# Nanobody mutations at a polar site on an XRE family regulator

Charged side chains and exposed backbone groups are well served by water, so a binder that covers them must offer partners in return. This is the problem posed by a largely helical site on an XRE family transcriptional regulator from Morganellaceae, where acidic, basic and nonpolar residues lie around a short loop.

Target sequence: MQSSDRLRIEREKLGLTQIEIAKTCGVSYRTYCDYEAGKTEPKASFFAQLDEMGADVLFILTGQYSAKSNISVEEQKLIENYRAMSEESRLNMQAVGNVFAQSTSGKRIKNG

Starting nanobody sequence: QVQLVESGGGMVQPGGSLRLSCAASGFTFSYHAMSWVRRAPGKGPEWVSYILGRSGIIDYADSVKGRFTISRDNAKNTLYLQMNSLKPEDTALYYCARRVVRDNDGIYDIWGQGTQVTVSS

Co-folded model of the target and the binder:
Amino acid sequence: MQSSDRLRIEREKLGLTQIEIAKTCGVSYRTYCDYEAGKTEPKASFFAQLDEMGADVLFILTGQYSAKSNISVEEQKLIENYRAMSEESRLNMQAVGNVFAQSTSGKRIKNG
Amino acid sequence: QVQLVESGGGMVQPGGSLRLSCAASGFTFSYHAMSWVRRAPGKGPEWVSYILGRSGIIDYADSVKGRFTISRDNAKNTLYLQMNSLKPEDTALYYCARRVVRDNDGIYDIWGQGTQVTVSS
């Protein structure tokens, strides 16, 4: 599977036709169709726009899904708070989290 | 089960405002593009606006641009349409719909029941 095929897959996941994604990204319809046909490669700025739109650019470029695609709003808030902590507080949080995770169920949330 | 439920319609005078809501359930709301589509009496469906999932990238039909604002709250699985400066031609049944693309065609695979908006003096 080529990167141009993965581009089409991500466009369809976004819910956009080729005309619509071309309009959103500010390229001509012909230019976008050439990207999906594998005739030309998009510039880095185009992939930055796709990332902002919610496309998985790592998947487009490499075939590997990015890990960030399944982090919930609640999880993101926890991550932000963790990053704001002192080193000592982070270590305490890790210890508490490990205890709670081991003492309840073994359920795990996996990236899909 | 997958469901979309609209609310917030009603009767309003020209120049007035309404806010529509659409509660989504049974699917991962944040991954999907969502649209508002309306159907005026005696007319076929008319696309009003769409909004992409996480990015929140938005587009509007020319007839509503500058007057309507689409938004979503992915944490609450809710889609919104703020309608300002309403005109009699905005009278329609307004639907919330999940947008998918198949074979480069935009289709709506899930619809709500619609909520009536009536603009009259």

All structures and binding changes here come from a computational model, and none is measured. Numbering is sequential along each chain and follows no antibody scheme.

In the starting binder's second complementarity-determining region (CDR2), Tyr50 and Leu52 rest against target Leu16, Ser55 and Ile57 meet target Met53, and Asp59 pairs with target Lys23. From CDR3, Arg99, Val101 and Asn104 address the target segment between Gly15 and Glu20. Every mutation is in the binder. Each variant is made from and compared with the reference, the best design so far, which is initially the starting nanobody.

## Histidine in place of Arg99

Histidine at CDR3 position 99 gives a predicted loss. The reference arginine forms a salt bridge with target Glu20 and a hydrogen bond to the backbone of target Gly15, whereas the variant has no reliable pose. Histidine is shorter and mostly uncharged at neutral pH, so it probably cannot fill the same role.

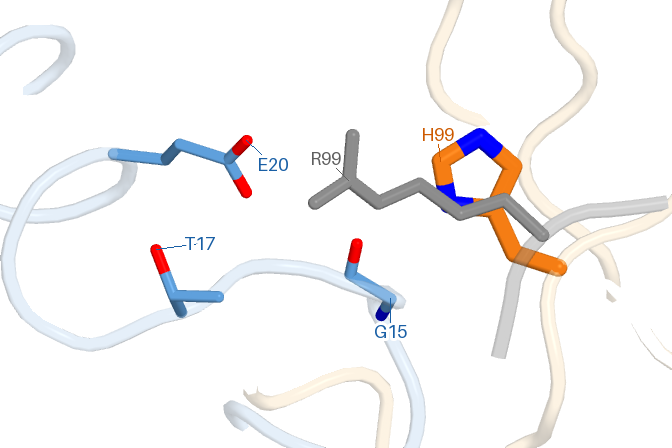
Histidine (orange) in place of Arg99 (gray), laid onto the reference pose, with target Gly15, Thr17 and Glu20 in blue. These views use one predicted model apiece and draw its polar contacts as dashes; the description keeps to bonds found in a majority of the models.

## Aspartate in place of Asn104

With aspartate at CDR3 position 104, predicted binding is essentially unchanged. Asparagine hydrogen-bonds to the side chain and backbone of target Gln18. Aspartate keeps the backbone bond, lies against target Thr17 and Gln18, and forms a salt bridge with target Arg11. The new ion pair may simply offset the lost side-chain bond, and the reference keeps asparagine.

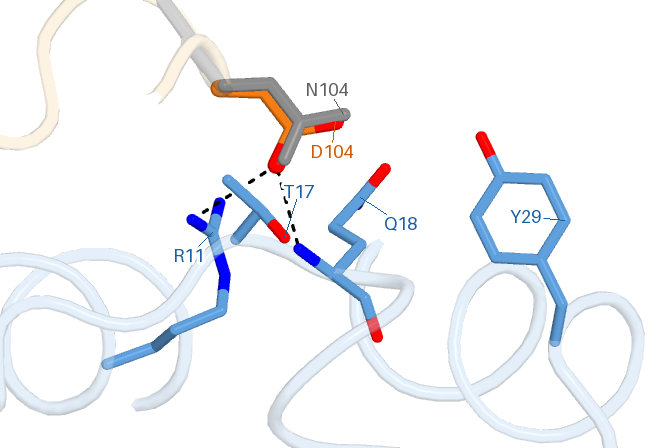
Aspartate in place of Asn104, with target Arg11, Thr17, Gln18 and Tyr29.

## Leucine in place of Arg99

Leucine at position 99 is expected to hurt binding. The complex cannot be modelled with confidence, but a hydrocarbon side chain can neither pair with target Glu20 nor donate a hydrogen bond to target Gly15. Nonpolar bulk appears to be a poor substitute for those interactions.

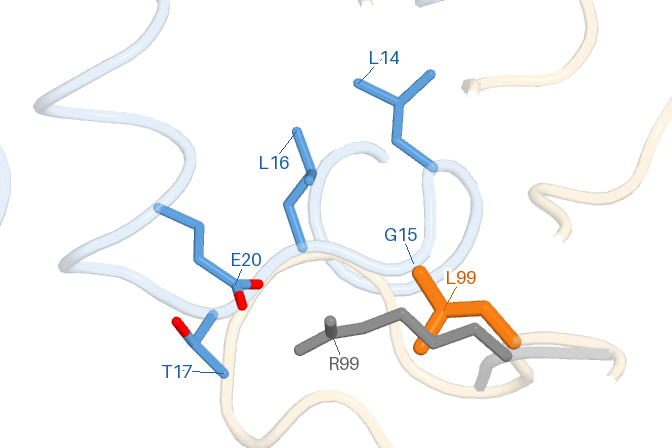
Leucine in place of Arg99, laid onto the reference pose near target Gly15, Leu16 and Glu20.

## Asparagine in place of Val101

The modelled interaction gets weaker with asparagine at CDR3 position 101. Valine sits against the target loop of Gly15, Leu16 and Thr17, while the variant's placement is uncertain. An amide here would plausibly have to shed water without finding hydrogen-bond partners in exchange.

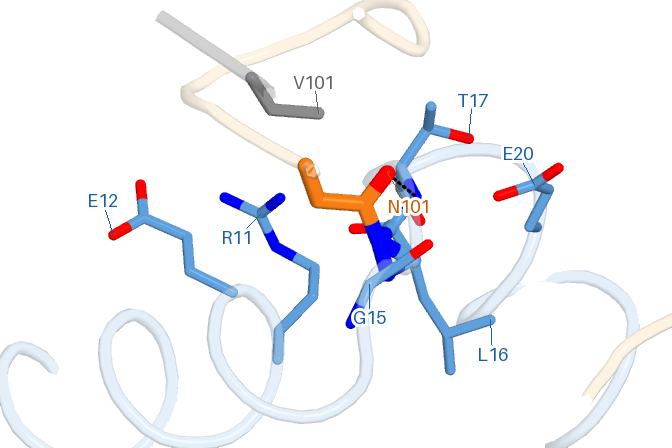
Asparagine in place of Val101, with target Glu12, Gly15, Leu16 and Thr17.

## Serine in place of Arg99

Predicted binding is reduced when serine occupies position 99. No dependable pose emerges. Serine can donate a hydrogen bond, but it lacks the length and charge with which arginine engages target Gly15 and Glu20, suggesting that polarity alone is insufficient.

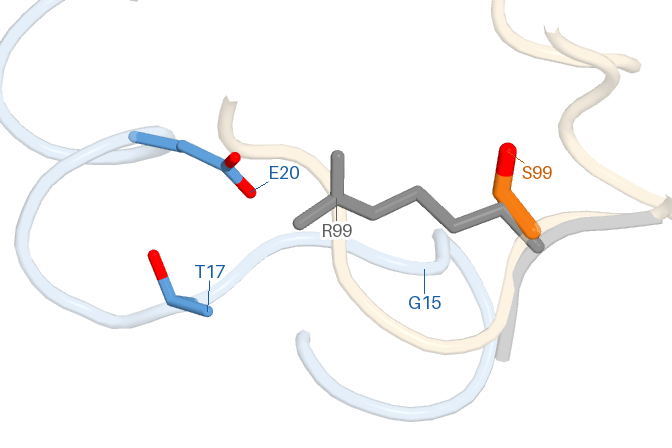
Serine in place of Arg99, laid onto the reference pose near target Gly15, Thr17 and Glu20.

## Serine in place of Val101

Serine at position 101 brings a predicted loss. Its contacts cannot be assigned reliably. Exchanging valine's branched hydrocarbon for a small hydroxyl-bearing side chain probably removes much of the surface that covers the target loop from Gly15 to Thr17.

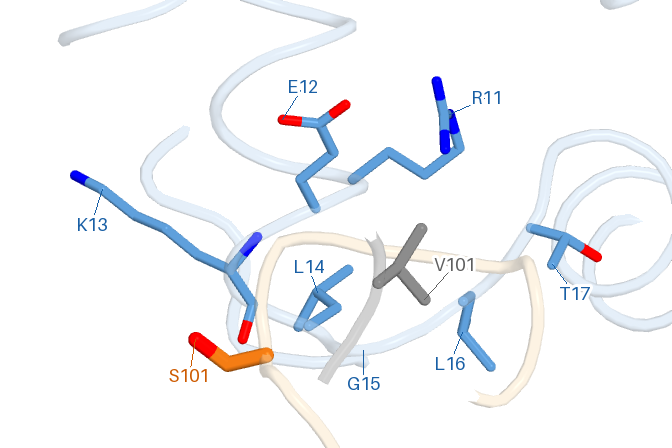
Serine in place of Val101, laid onto the reference pose beside target residues Arg11 to Thr17.

## Leucine in place of Arg54

Leucine at CDR2 position 54 leaves predicted binding about the same. Arginine only grazes target Ser69, and leucine makes no persistent contact. The position seems too peripheral for this loss of charge to matter, and the mutation is not kept.

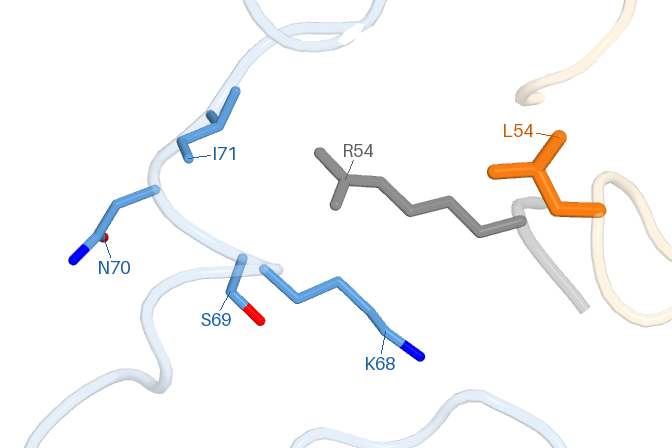
Leucine in place of Arg54, with target Lys68, Ser69, Asn70 and Ile71.

## Histidine in place of Tyr31

Histidine at CDR1 position 31 is expected neither to help nor to hurt. Tyrosine makes only glancing contact with target Lys13, and histidine has no steady partner on the target. Little is given up or added, and the reference retains tyrosine.

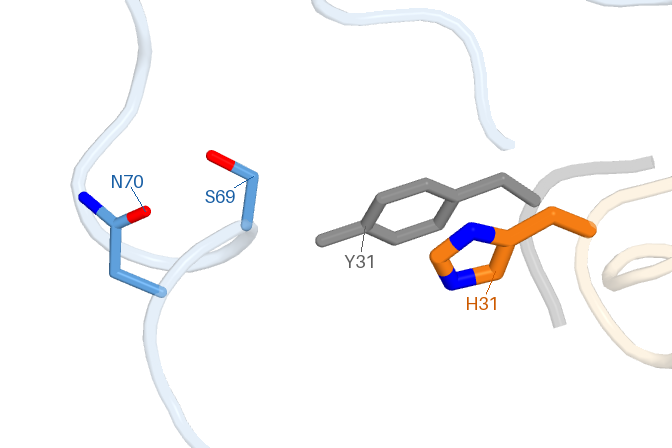
Histidine in place of Tyr31, with target Ser69 and Asn70.

## Glutamine in place of Val101

Glutamine at position 101 weakens the modelled interaction. Valine's fit against the target loop gives way to an uncertain pose. Polar side chains of different lengths now share this outcome, which points to a preference for valine's nonpolar, branched form, although hydrophobicity and shape are not separated.

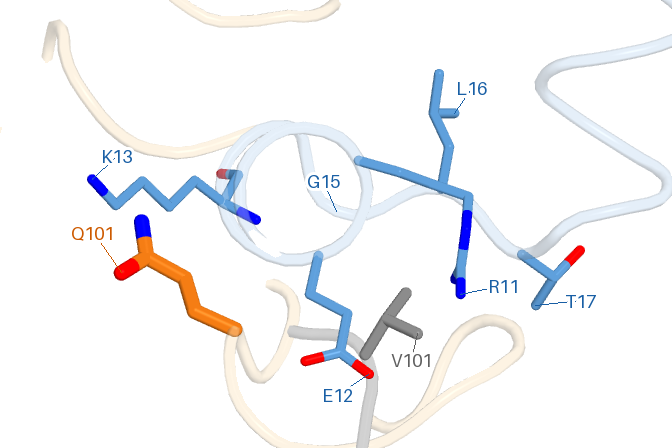
Glutamine in place of Val101, laid onto the reference pose near target Glu12, Gly15, Leu16 and Thr17.

## Isoleucine in place of Leu52 and aspartate in place of Ser55

Together, isoleucine at 52 and aspartate at 55 in CDR2 produce a predicted loss. In the reference, Leu52 touches target Leu16, while Ser55 lies against target Met53 and hydrogen-bonds to its backbone. The variant cannot be placed confidently. Altered branching could disturb the packing, or a carboxylate could be unwelcome near the target backbone and Glu52, but neither mutation is tested alone.

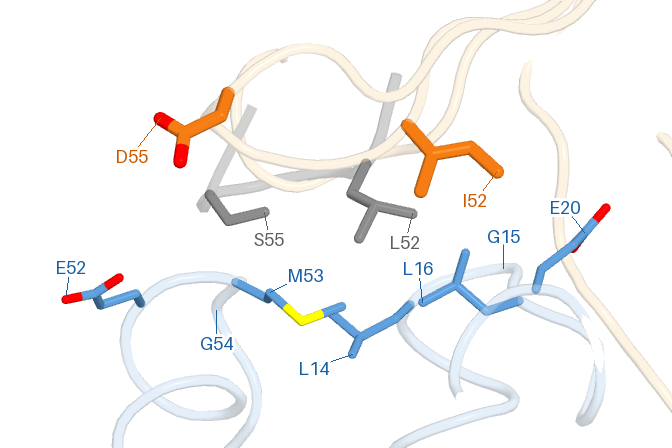
Isoleucine in place of Leu52 and aspartate in place of Ser55, with target Leu16, Glu52, Met53 and Gly54.

## Valine in place of Gly106

Valine at CDR3 position 106 gives a predicted gain. Glycine just brushes target Thr17, and valine extends this light contact to target Glu20. Such marginal contacts explain little, though valine may also help by restricting a loop that glycine leaves flexible. This variant becomes the reference.

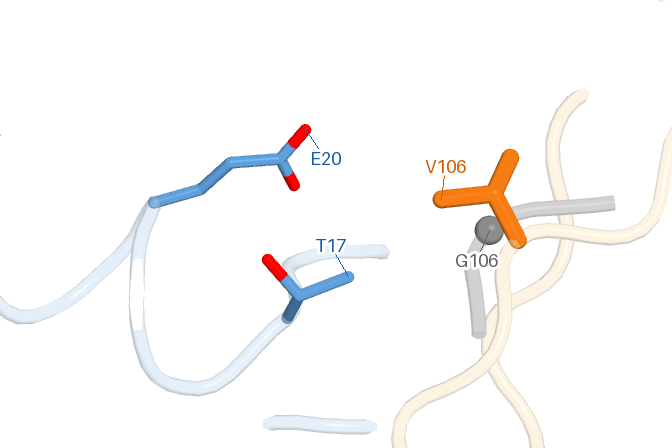
Valine in place of Gly106, with target Thr17 and Glu20.

## Leucine in place of Asn104

Leucine at position 104 causes a large predicted loss. It resembles asparagine in size, but its side chain cannot hydrogen-bond to target Gln18, and the variant has no trustworthy pose. Given the tolerance for aspartate, a polar group seems to be what this position needs.

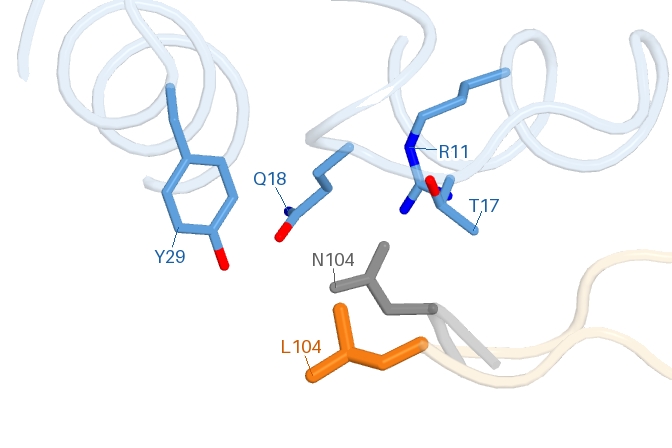
Leucine in place of Asn104, with target Arg11, Thr17, Gln18 and Tyr29.

## Histidine in place of Arg99, with Val106 present

In the reference carrying Val106, histidine at position 99 again reduces predicted binding. Arginine still links target Gly15 and Glu20, and the histidine variant again lacks a well-defined pose. Val106 apparently does not relieve the need for a long, positively charged side chain.

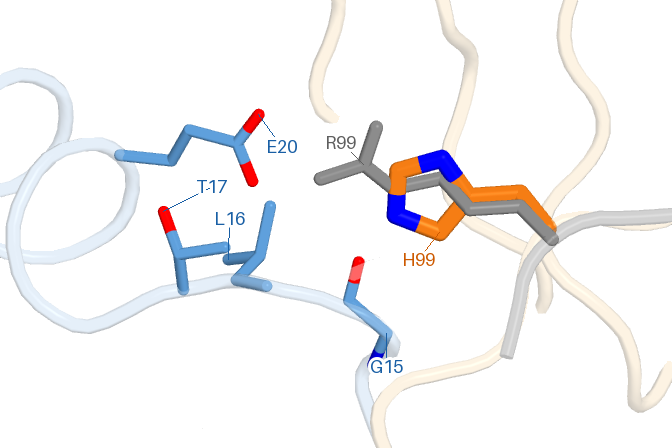
Histidine in place of Arg99, laid onto the reference pose near target Gly15, Leu16, Thr17 and Glu20.

## Aspartate in place of Tyr31 and glutamate in place of Asp105

The modelled interaction gets much stronger with aspartate at 31 in CDR1 and glutamate at 105 in CDR3. Neither position holds a steady target contact before or after, but a hydrogen bond appears between the backbone of binder Asn104 and target Glu12. A small rearrangement of CDR3 may be involved, although the contacts do not fully account for the size of the effect. Neither mutation can be credited separately, and both pass into the new reference.

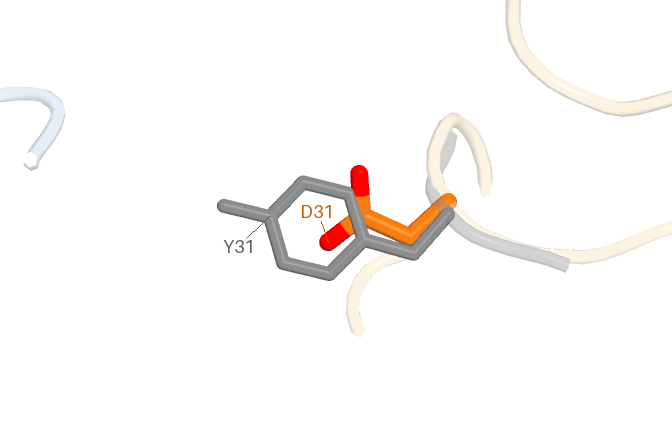
Aspartate in place of Tyr31, with no target residue close enough to be drawn.

## Lysine in place of Arg99

Predicted binding is improved by lysine at position 99. Like arginine, it forms the salt bridge with target Glu20 and the hydrogen bond to the backbone of target Gly15, supplying the combination of reach and charge that histidine, leucine and serine lack. The shared contacts do not explain its advantage, though its compact ammonium group may fit more easily. Lys99 is carried forward.

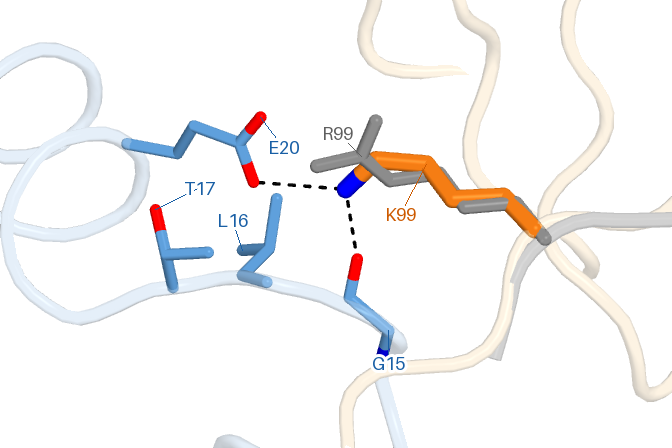
Lysine in place of Arg99, with target Gly15, Leu16, Thr17 and Glu20.

## Tyrosine in place of His32 and aspartate in place of Asn104

Combining tyrosine at 32 with aspartate at 104 makes no appreciable difference to predicted binding. Neither side chain at CDR1 position 32 engages the target steadily. In this reference, Asn104 hydrogen-bonds to target Arg11 and Gln18 and, through its backbone, to target Glu12. Aspartate forms a salt bridge with Arg11, rests against target Thr17 and Gln18, and keeps the bond to the Gln18 backbone. The bonds to Glu12 and the Gln18 side chain disappear, as does the packing of binder Val101 against Glu12. Neither mutation is retained.

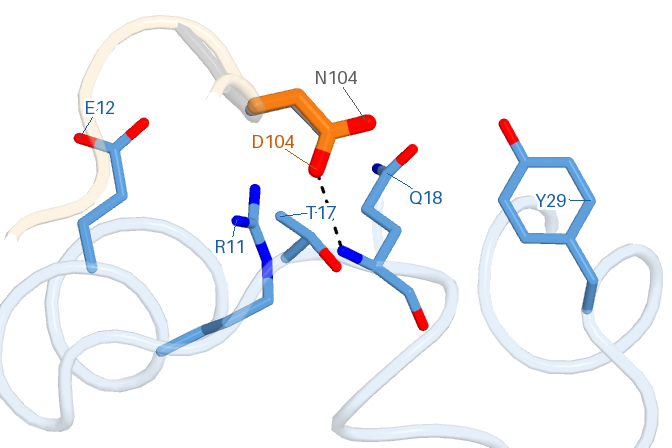
Aspartate in place of Asn104, with target Arg11, Glu12, Thr17 and Gln18.

## Aspartate in place of Asn104, with Lys99 present

On its own, aspartate at position 104 leaves the modelled interaction about as strong as before. The same exchange occurs: a salt bridge with target Arg11 is gained, while contacts with target Glu12 and the hydrogen bond to the target Gln18 side chain are lost. These appear to balance, which also implies that binder Tyr32 contributes little in the preceding variant. The reference stands.

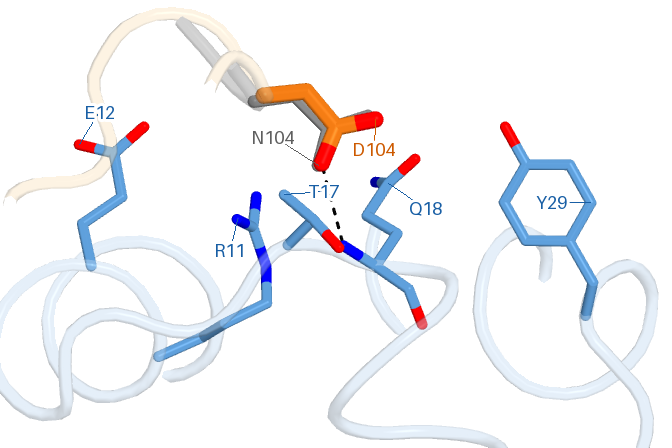
Aspartate in place of Asn104, shown among target Arg11, Glu12, Gln18 and Tyr29.

## Arginine in place of Lys99 and aspartate in place of Asn104

Arginine at 99 together with aspartate at 104 is expected to hurt binding. Arginine keeps the contacts with target Gly15 and Glu20, and aspartate again pairs with target Arg11 as contacts with target Glu12 fall away. Because aspartate alone is neutral in this reference, the predicted loss most likely belongs to arginine, in agreement with the earlier preference for lysine.

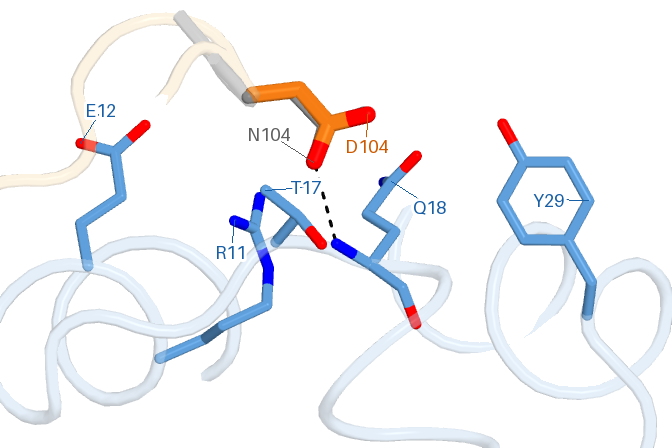
Aspartate in place of Asn104 in the double variant, with target Arg11, Glu12, Thr17 and Gln18.

## Glutamine in place of Asp103

Predicted binding is roughly unchanged with glutamine at CDR3 position 103. The backbone of Asp103 hydrogen-bonds to target Glu12, which glutamine only skims. Binder Val101 and Asn104 also lose their contacts with Glu12, suggesting that this target residue is not decisive. The mutation is not adopted.

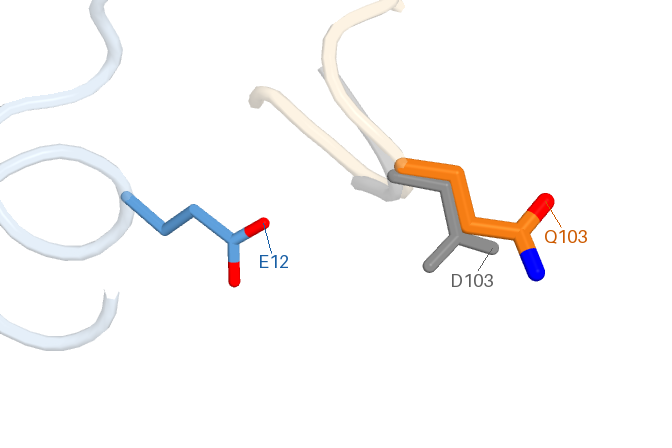
Glutamine in place of Asp103, with target Glu12.

## The final design and what the predictions favor

The best design carries aspartate in place of Tyr31, lysine in place of Arg99, glutamate in place of Asp105 and valine in place of Gly106. It shows a large predicted gain over the start, and its interface is modelled with confidence.

Final nanobody sequence: QVQLVESGGGMVQPGGSLRLSCAASGFTFSDHAMSWVRRAPGKGPEWVSYILGRSGIIDYADSVKGRFTISRDNAKNTLYLQMNSLKPEDTALYYCARKVVRDNEVIYDIWGQGTQVTVSS

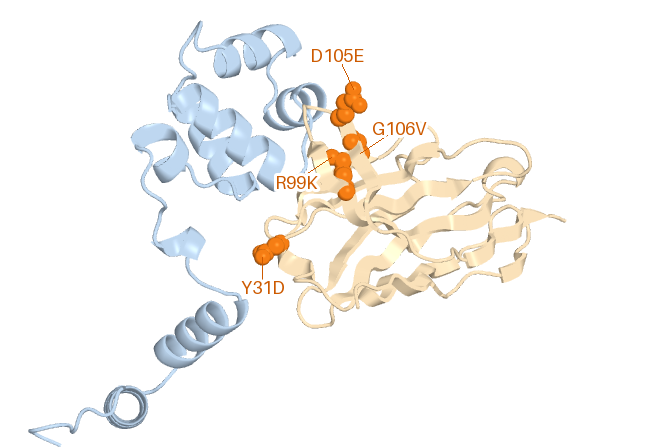
The whole final complex, with the target in pale blue, the binder in pale orange and the side chains that differ from the start as orange spheres.

The predictions favor a CDR3 matched to the target loop and its flanking helices. Binder position 99 calls for a long cation that reaches target Glu20 and the Gly15 backbone, with lysine ahead of arginine. Position 101 favors nonpolar valine against target Gly15, Leu16 and Thr17. Position 104 suits a short polar side chain, asparagine or aspartate, beside target Arg11 and Gln18.

CDR2 supplies the rest of the modelled interface. Tyr50, Leu52 and Ile57 cover the target surface around Leu16, Thr24 and Met53, Ser55 bonds to the Met53 backbone, and Asp59 pairs with target Lys23, although binder framework Lys65 places a like charge nearby. Away from the main contacts, the predictions favor Val106 and the combination of Asp31 with Glu105, possibly through indirect effects.

The changes to avoid, on these predictions, are shorter uncharged residues at 99, polar residues at 101, a nonpolar residue such as leucine at 104, and the pairing of Ile52 with Asp55.